# Designing a minibinder for an Oceanirhabdus DUF4269 domain-containing protein

Target sequence: MESDWRNIKYLYSGSRKQKSAYDVLIKTNIFEILKGYDPILIGTIPIEIDIEKSDLDIACEVYDFDKFEQLVQNSFGNYNDFSINRMIYYDKEVFVANFFVDEFEIELYAEALSVEKQNGYRHMIIENRILNFGGSKVKDIIIKYKNNGLKTEPAFAKYLNLSGNPYDELLKFESVGDEDIEKLLKVKN

Starting binder: MRRRFDEDDYFRFDFPDGGTFYARRTGRPFTPRQRERLRRRLAPFIPLFTPRSREFYDRYILRR

Predicted starting complex, target first:
Amino acid sequence: MESDWRNIKYLYSGSRKQKSAYDVLIKTNIFEILKGYDPILIGTIPIEIDIEKSDLDIACEVYDFDKFEQLVQNSFGNYNDFSINRMIYYDKEVFVANFFVDEFEIELYAEALSVEKQNGYRHMIIENRILNFGGSKVKDIIIKYKNNGLKTEPAFAKYLNLSGNPYDELLKFESVGDEDIEKLLKVKN
Amino acid sequence: MRRRFDEDDYFRFDFPDGGTFYARRTGRPFTPRQRERLRRRLAPFIPLFTPRSREFYDRYILRR
Repeated sequence: MESDWRNIKYLYSGSRKQKSAYDVLIKTNIFEILKGYDPILIGTIPIEIDIEKSDLDIACEVYDFDKFEQLVQNSFGNYNDFSINRMIYYDKEVFVANFFVDEFEIELYAEALSVEKQNGYRHMIIENRILNFGGSKVKDIIIKYKNNGLKTEPAFAKYLNLSGNPYDELLKFESVGDEDIEKLLKVKN
Repeated sequence: MRRRFDEDDYFRFDFPDGGTFYARRTGRPFTPRQRERLRRRLAPFIPLFTPRSREFYDRYILRR
């Protein structure tokens, strides 16, 4: 893959689901509206491990959450099932907005942290690396597990025989080199 | 008092460990999709709810 994750142009030429996602993201103008907040499409659709009901997840870097809320409310507040939730724990805030457009639920996730350091982005990057080395065989297995009810990170953890919390254990792969990932996947054969 | 999280604008759910979750009011009852999302998001924290937070959850999310 060599697409810039900030640039959604790769969706235009992708799978049917990716093309539909592209149309929705253009129609809502969401990347232009959010351009001051480093919006990045993350999750399963960018890396093609989506299932029928997969959402569109957009991660943002936000420090003034009240200003961001006003922009989000004013821009998207009339879409179906629109909601805003905010979680505050010791001065750290997580902001989430959700709404529906066509076949997609869109989730805007924001925290006061660069998107590349947010767990959602980190998970996507690690998962993409594993898929690049594992190819269609690994992809098919992951999709099979997800269709049987597992979320994405648990599905990867099951495939890799990781013990413990899948969301934490997968992050450890950031420090694992490509050669070691490749060796791990050969053992699974 | 800051007006950031006024009760007129938000439902507030408090946790004993110092966390607070806010759901912005829409001016209407939550839709089934909004309630299901809140249910999933709050479910891990239900054992930790204050009595007031549990009452709001039961009334507005579960609709009991």

All structures and binding outcomes here are computed by a model, and none has been measured.

## The loops and their neighbors

Problem: The reference, meaning the best design so far, begins as the starting binder. Its Asp17 rests on target Tyr89, while its Arg37 lies against target Asn98 and forms a salt bridge with Glu105. What do Asp17Glu and Arg37Tyr do?

Solution: The mutant comes out far behind in the prediction and is dropped. The model cannot place it reliably, so its contacts are unknown. Losing the positive charge beside target Glu105 is a plausible cause, though Glu17 may contribute.

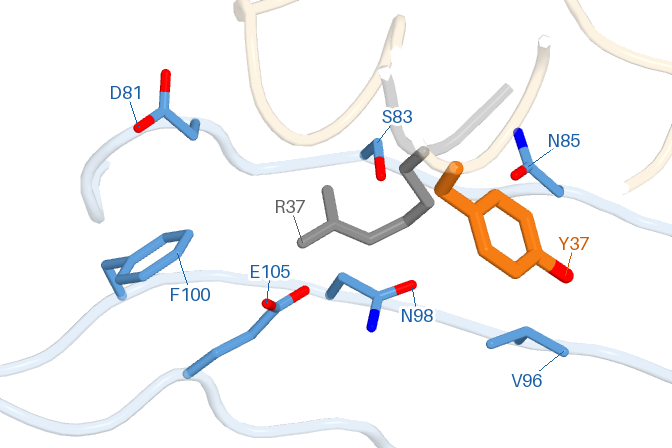
Arg37Tyr, laid onto the earlier pose, is shown near target Asn98 and Glu105, with the old side chain gray, the new one orange and target residues blue. These views use one predicted model apiece and draw its polar contacts as dashes; a bond that most other predictions lack is treated as absent in the text.

Problem: Binder Phe5, in the N-terminal loop, touches target Arg86 and Ile88, while Phe56 in the second helix has no stable target contact. How do Phe5Leu and Phe56Thr fare?

Solution: Predicted binding is improved, and this mutant becomes the reference. Leu5 keeps both partners and Thr56 stays uninvolved. Binder Arg3 gains a salt bridge with target Asp66, and binder Tyr10 now leans on target Arg86. The smaller leucine may let the loop settle, but neither mutation can be credited separately.

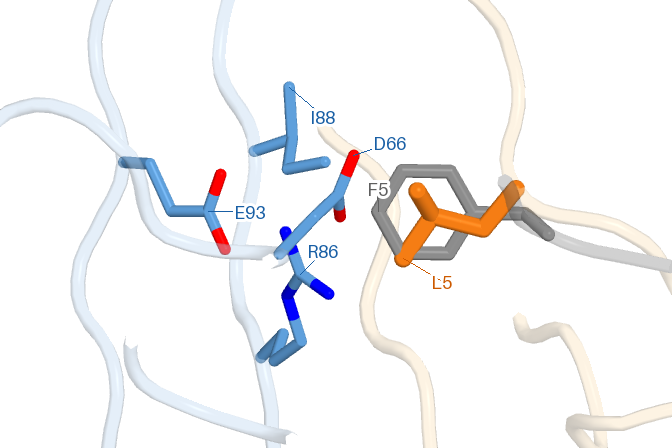
Phe5Leu is shown with target Asp66, Arg86 and Ile88.

Problem: Neither binder Asp9, in a loop, nor Phe11, in the first strand, holds the target steadily. What follows from Asp9Leu and Phe11Tyr?

Solution: Predicted binding is essentially unchanged, and the reference stays. The new side chains also make no lasting contact, which probably explains why.

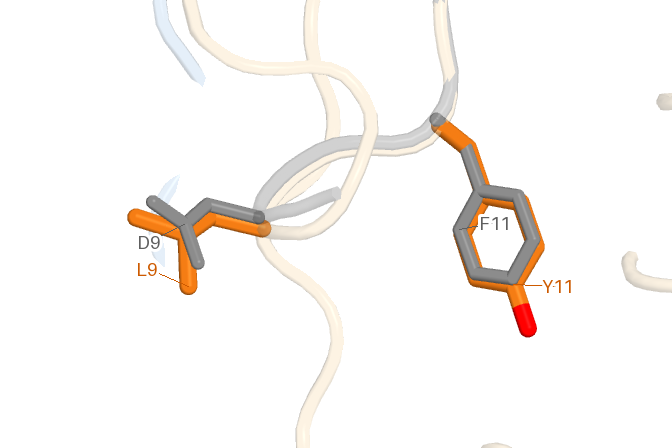
Asp9Leu and Phe11Tyr are shown, with no target residue near enough to draw.

Problem: Binder Pro16, in the loop between the strands, has no regular target partner. What does Pro16Arg do?

Solution: The mutant comes out ahead in the prediction and is the new reference. Arg16 finds no partner either, but binder Asp17 gains a hydrogen bond to target Tyr89, Phe45 meets target Met87, and Arg37 packs against target Glu105. Some contacts fade, including binder Leu5 with target Ile88. The benefit seems indirect: removing proline may free the turn, or added positive charge may suit the acidic target.

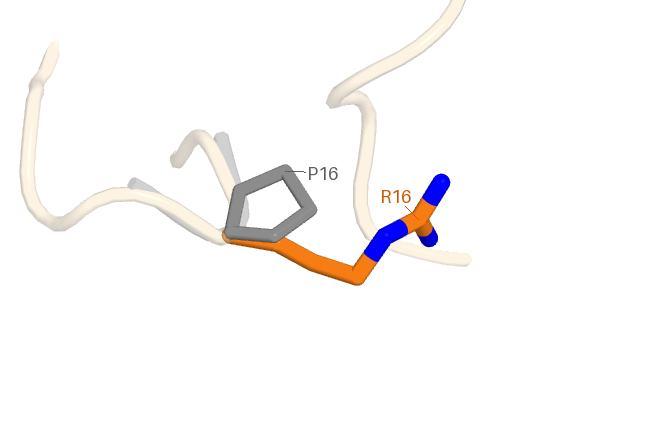
Pro16Arg is shown, with no target residue within drawing range.

## The strands and the first helix

Problem: Binder Thr20, in the second strand, pairs with target Ile88 through a backbone hydrogen bond. What happens with Thr20Ile?

Solution: The prediction hardly moves, so the reference stands. Ile20 keeps the bond, although binder Phe15 slips off target Met87. Threonine and isoleucine both branch at the beta carbon and suit strands, so either can probably support this pairing.

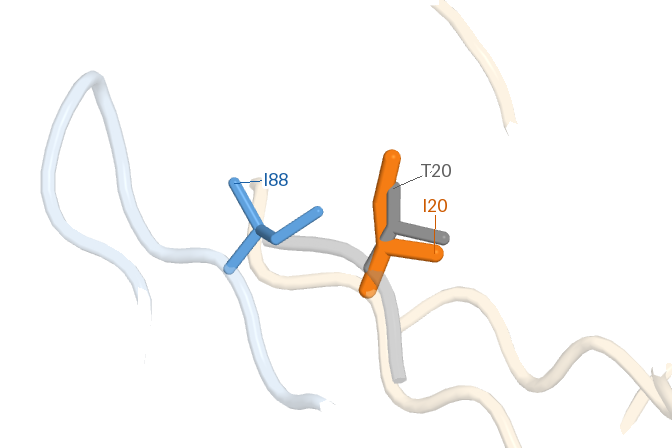
Thr20Ile is shown beside target Ile88.

Problem: Binder Arg24, in the second strand, forms a salt bridge with target Glu69, hydrogen-bonds to Gln73 and the Ile84 backbone, and packs against Glu69 and Ile84. Binder Leu48 only grazes target Tyr89. How do Arg24Glu and Leu48Met fare?

Solution: The modelled interface deteriorates, and the mutant is set aside. Glu24 keeps its hold on target Ile84 but loses Gln73 and puts a negative charge beside Glu69. Met48 remains marginal, making the charge reversal the likelier cause.

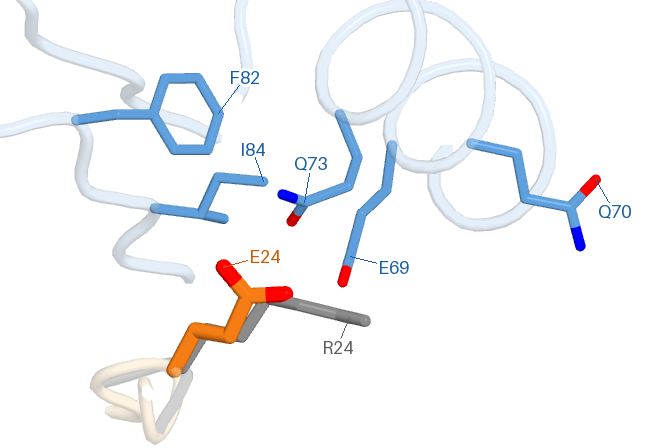
Arg24Glu is shown with target Glu69, Gln73 and Ile84.

Problem: Binder Phe15, in the first strand, lies against target Met87 and Tyr89. What is the effect of Phe15Leu?

Solution: Predicted binding stays about level, and the reference is retained. Leu15 keeps target Met87 but not Tyr89, while binder Arg3 and Leu5 pick up target Ile88. A smaller hydrophobic side chain appears sufficient.

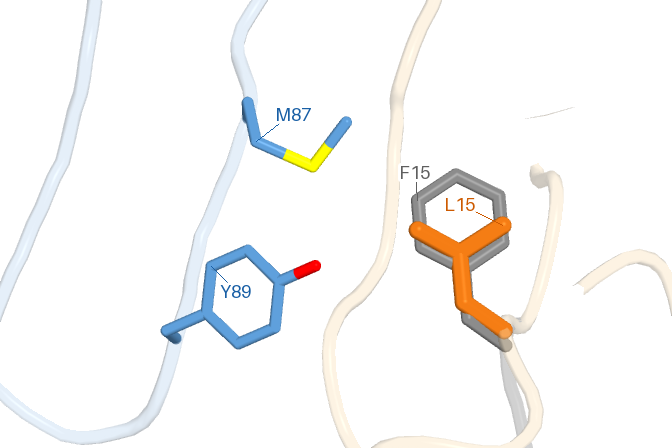
Phe15Leu is shown with target Met87 and Tyr89.

Problem: In the reference, binder Arg41 reaches from the first helix to touch target Val96. What does Arg41Lys bring?

Solution: The mutant draws roughly even in the prediction and is not adopted. Lys41 instead lies against target Asn85 and forms a salt bridge with Glu107. This may be an even trade, since exposed salt bridges compete with water and often add little.

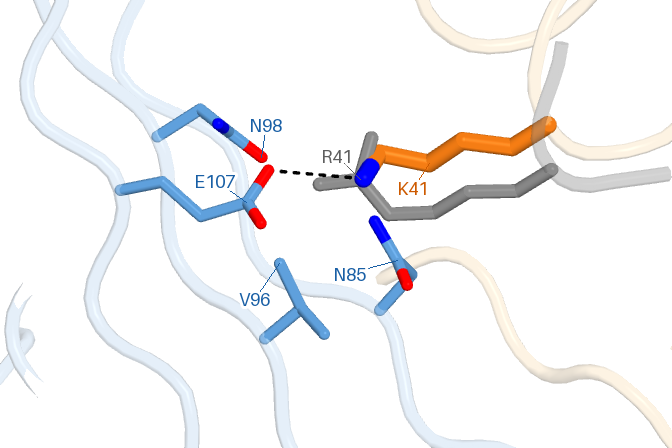
Arg41Lys is shown with target Asn85, Val96 and Glu107.

Problem: Binder Thr20 bonds to the backbone of target Ile88, and Arg41 touches target Val96. What do Thr20Ile and Arg41Lys do together?

Solution: Predicted binding is about the same, and neither is carried forward. The backbone bond persists and Lys41 engages target Asn98 and Glu107, while binder Arg3 loses target Asp66. The contacts seem to reshuffle without net benefit.

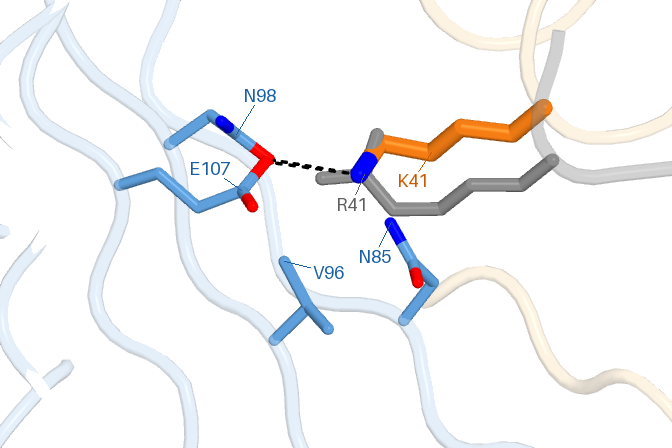
Arg41Lys is shown with target Val96, Asn98 and Glu107.

## Around target Glu69, Arg86 and Ile88

Problem: Binder Tyr10, in the first strand, hydrogen-bonds to target Glu69 and Arg86 and also rests against Glu69. How does Tyr10His fare?

Solution: Predicted binding is sharply reduced, and the reference holds. His10 makes no steady contact. Tyrosine's hydroxyl can both donate and accept hydrogen bonds, suiting an acid and a base at once, and the shorter histidine probably cannot reach them.

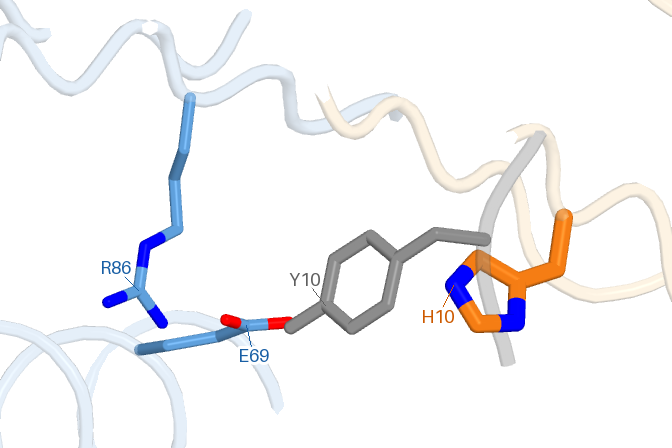
Tyr10His is shown with target Glu69 and Arg86.

Problem: Binder Thr20 pairs with target Ile88, whereas Arg63, near the C-terminus, has no steady partner. What comes of Thr20Ile with Arg63Gly?

Solution: The modelled interface is about as good as before, so the reference remains. Ile20 preserves the pairing, Gly63 stays free, and binder Arg37 adds a salt bridge with target Glu107. This tail position seems to matter little.

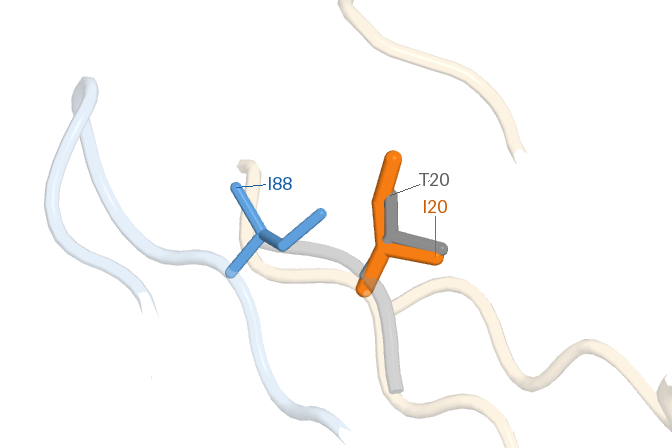
Thr20Ile is shown next to target Ile88.

Problem: Binder Tyr22, in the second strand, bonds backbone to backbone with target Arg86 and covers Ile88. Binder Thr31, in a loop, hydrogen-bonds to target Asp81. What about Tyr22Gln and Thr31Asn?

Solution: This mutant falls far behind in the prediction and is discarded. Both hydrogen bonds survive, but Gln22 leaves target Ile88. Binder Arg3, Leu5 and Tyr10 also lose links to target Asp66, Arg86 and Glu69, respectively. The tyrosine ring may brace this region, though Asn31 could share the blame.

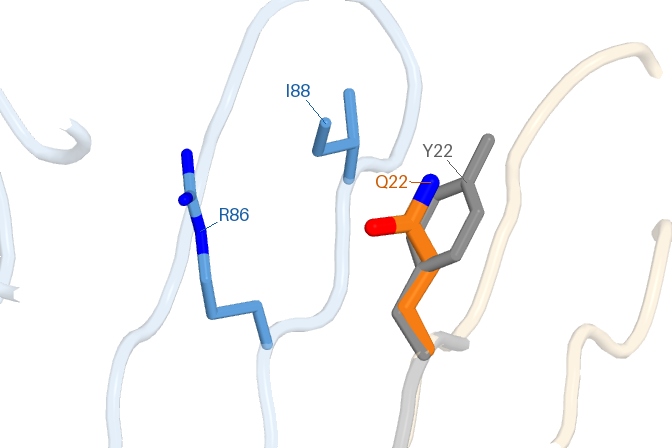
Tyr22Gln is shown with target Arg86 and Ile88.

Problem: Binder Arg24 engages target Glu69, Gln73 and Ile84, and Phe45 in the first helix touches target Met87 and Tyr89. What do Arg24Met and Phe45Ile do?

Solution: Predicted binding is reduced, and the reference is kept. Met24 preserves the packing and backbone bond but loses the salt bridge and the bond to target Gln73. Ile45 only brushes target Met87. Either loss could matter, although Arg24Glu also points to a need for positive charge at position 24.

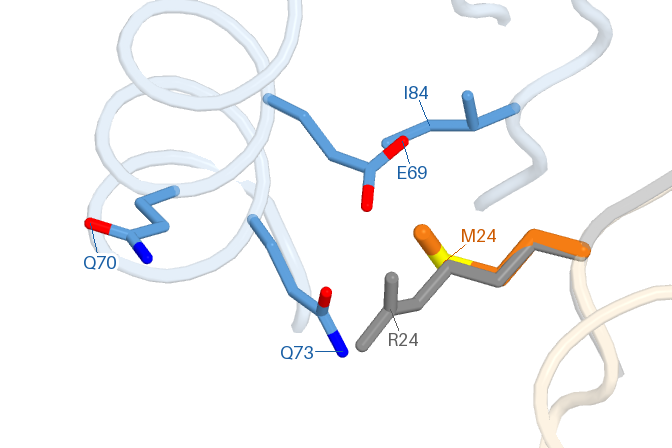
Arg24Met is shown with target Glu69, Gln73 and Ile84.

## The N-terminal loop and the wider interface

Problem: Binder Arg3 forms a salt bridge with target Asp66, though it sits near the like charge of Arg86. Binder Arg33, in the first helix, pairs with target Asp81 and packs against it and Phe100. How do Arg3Ile and Arg33Glu fare?

Solution: The modelled interface deteriorates greatly, and both are dropped. Ile3 just skims target Asp66, Glu69 and Gln70, and Glu33 has no stable partner. Target Asp81 probably repels the glutamate, but the effects of the lost salt bridges cannot be separated.

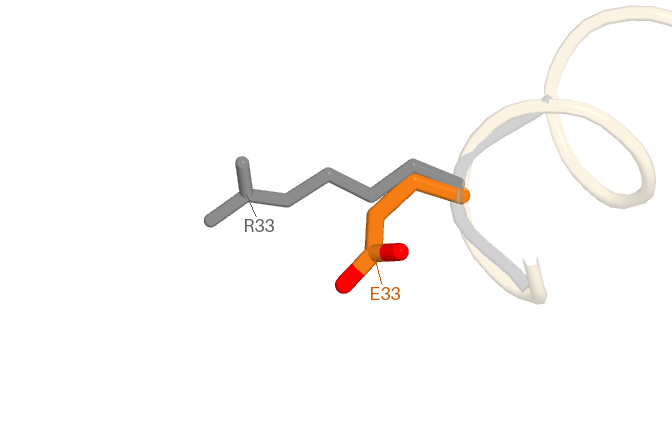
Arg33Glu is shown with the old binder laid onto the new pose and no target residue close enough to draw.

Problem: Binder Tyr10 links target Glu69 and Arg86, while Arg41 touches target Val96. What results from Tyr10Met and Arg41Lys?

Solution: In the prediction this mutant trails by a wide margin, leaving the reference in place. Met10 loses steady contact, and Lys41 hydrogen-bonds to target Asn85. Binder Tyr22 shifts from target Ile88 to Glu69. Since Arg41Lys alone is neutral, losing Tyr10 is the likely cause.

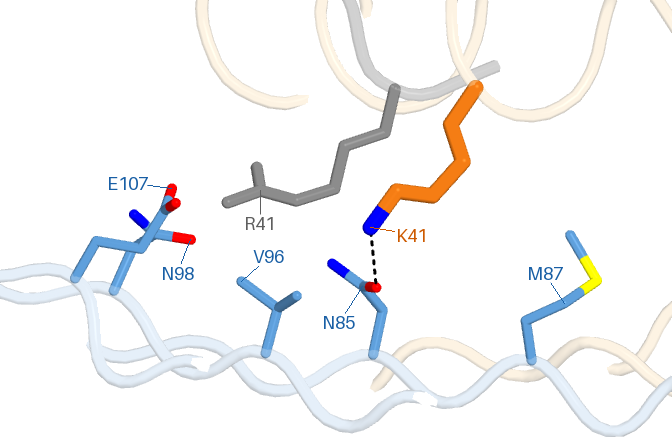
Arg41Lys is shown with target Asn85, Val96 and Glu107.

Problem: Binder Phe21, in the second strand, lies on target Asn85 and Met87. Its neighbor Tyr22 pairs with the backbone of target Arg86 and covers Ile88. What do Phe21Met and Tyr22His do?

Solution: The mutant comes out behind in the prediction and is not kept. Met21 retains both partners, while His22 keeps the backbone bond but loses target Ile88. As with Gln22, a smaller polar side chain seems to cover isoleucine poorly, though Met21 may contribute.

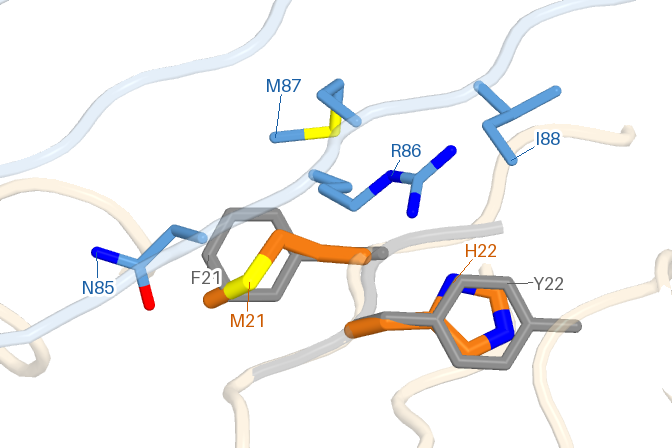
Phe21Met and Tyr22His are shown along target Asn85, Arg86, Met87 and Ile88.

Problem: Binder Tyr10 bonds to target Glu69 and Arg86, and Arg41 rests on target Val96. How do Tyr10Leu and Arg41Ser fare?

Solution: Predicted binding drops steeply, so the reference stays. Neither new residue holds the target, and binder Thr31 and Arg33 lose contacts with target Asp81. Leucine cannot replace tyrosine's hydroxyl, which fits the other position 10 mutants, and serine's short reach may add to the loss.

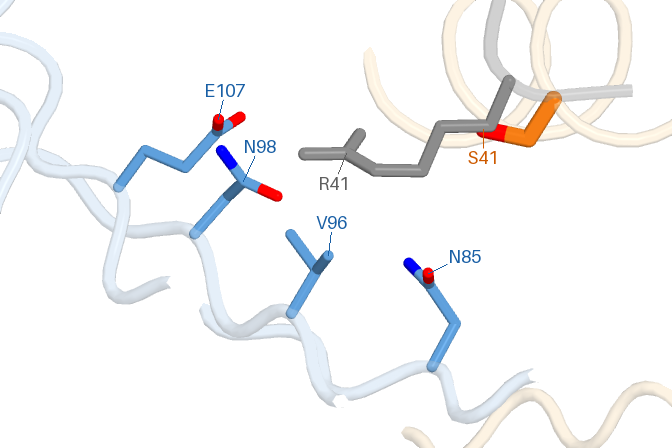
Arg41Ser is shown with target Asn85, Val96, Asn98 and Glu107.

Problem: Binder Leu5 touches target Arg86, and Phe15 lies on target Met87 and Tyr89. What happens with Leu5Tyr and Phe15Leu?

Solution: The modelled interface deteriorates markedly, and the mutant is rejected. The binder shifts: Tyr5 has no steady partner, Leu15 moves to target Tyr90, and Tyr22 pairs with target Ile88 instead. Binder Tyr10 loses target Glu69. Phe15Leu alone is neutral, which implicates Tyr5. Phenylalanine fits here in the starting binder, so the hydroxyl may be the obstacle.

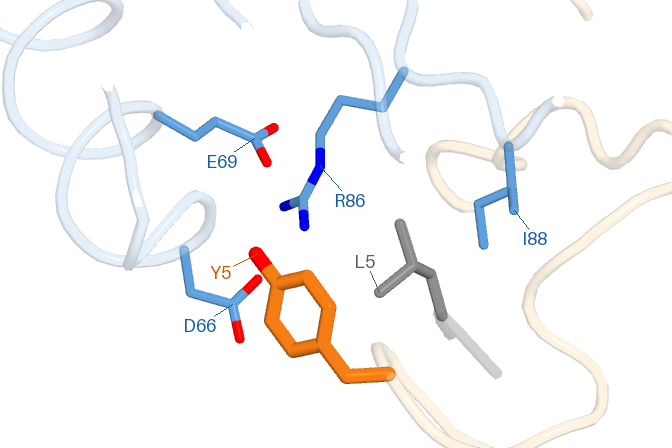
Leu5Tyr is shown with target Asp66, Glu69, Arg86 and Ile88.

## What this target wants from a binder

The best design carries Phe5Leu, Pro16Arg and Phe56Thr. It comes out far ahead of the starting binder in the prediction, with a confidently modelled interface.

Final binder: MRRRLDEDDYFRFDFRDGGTFYARRTGRPFTPRQRERLRRRLAPFIPLFTPRSRETYDRYILRR

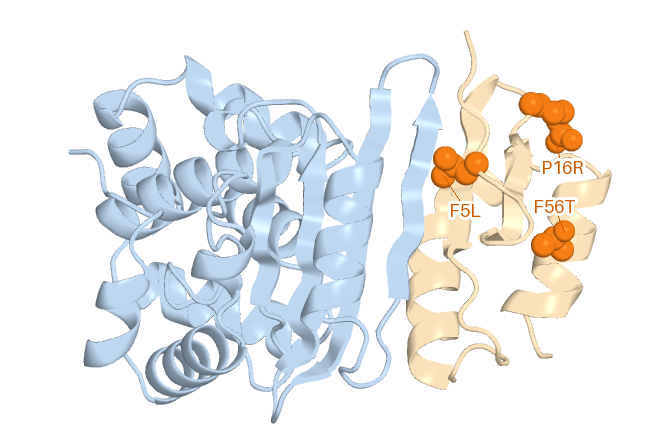
The final complex is shown with the target pale blue, the binder pale orange and the side chains that differ from the start as orange spheres.

The predictions favor a binder strand, through positions 20, 22 and 24, that pairs with the backbone of target Ile88, Arg86 and Ile84. The clearest side-chain requirement is binder Tyr10, linking target Glu69 and Arg86. Paired mutations also suggest keeping binder Tyr22 over target Ile88, and binder arginines 3, 24, 33 and 37 facing target Asp66, Glu69, Asp81 and Glu105, respectively.

Hydrophobic binder residues 15, 21 and 45 cover target Met87, and leucine or phenylalanine suits binder position 5. Arginine is favored over proline at 16, despite making no steady contact. The binder tolerates leucine at 15, isoleucine at 20 and lysine at 41.

The predictions argue against replacing binder Tyr10, putting small polar residues at 22 or tyrosine at 5, and removing or reversing the positive charges that face the target's acidic residues.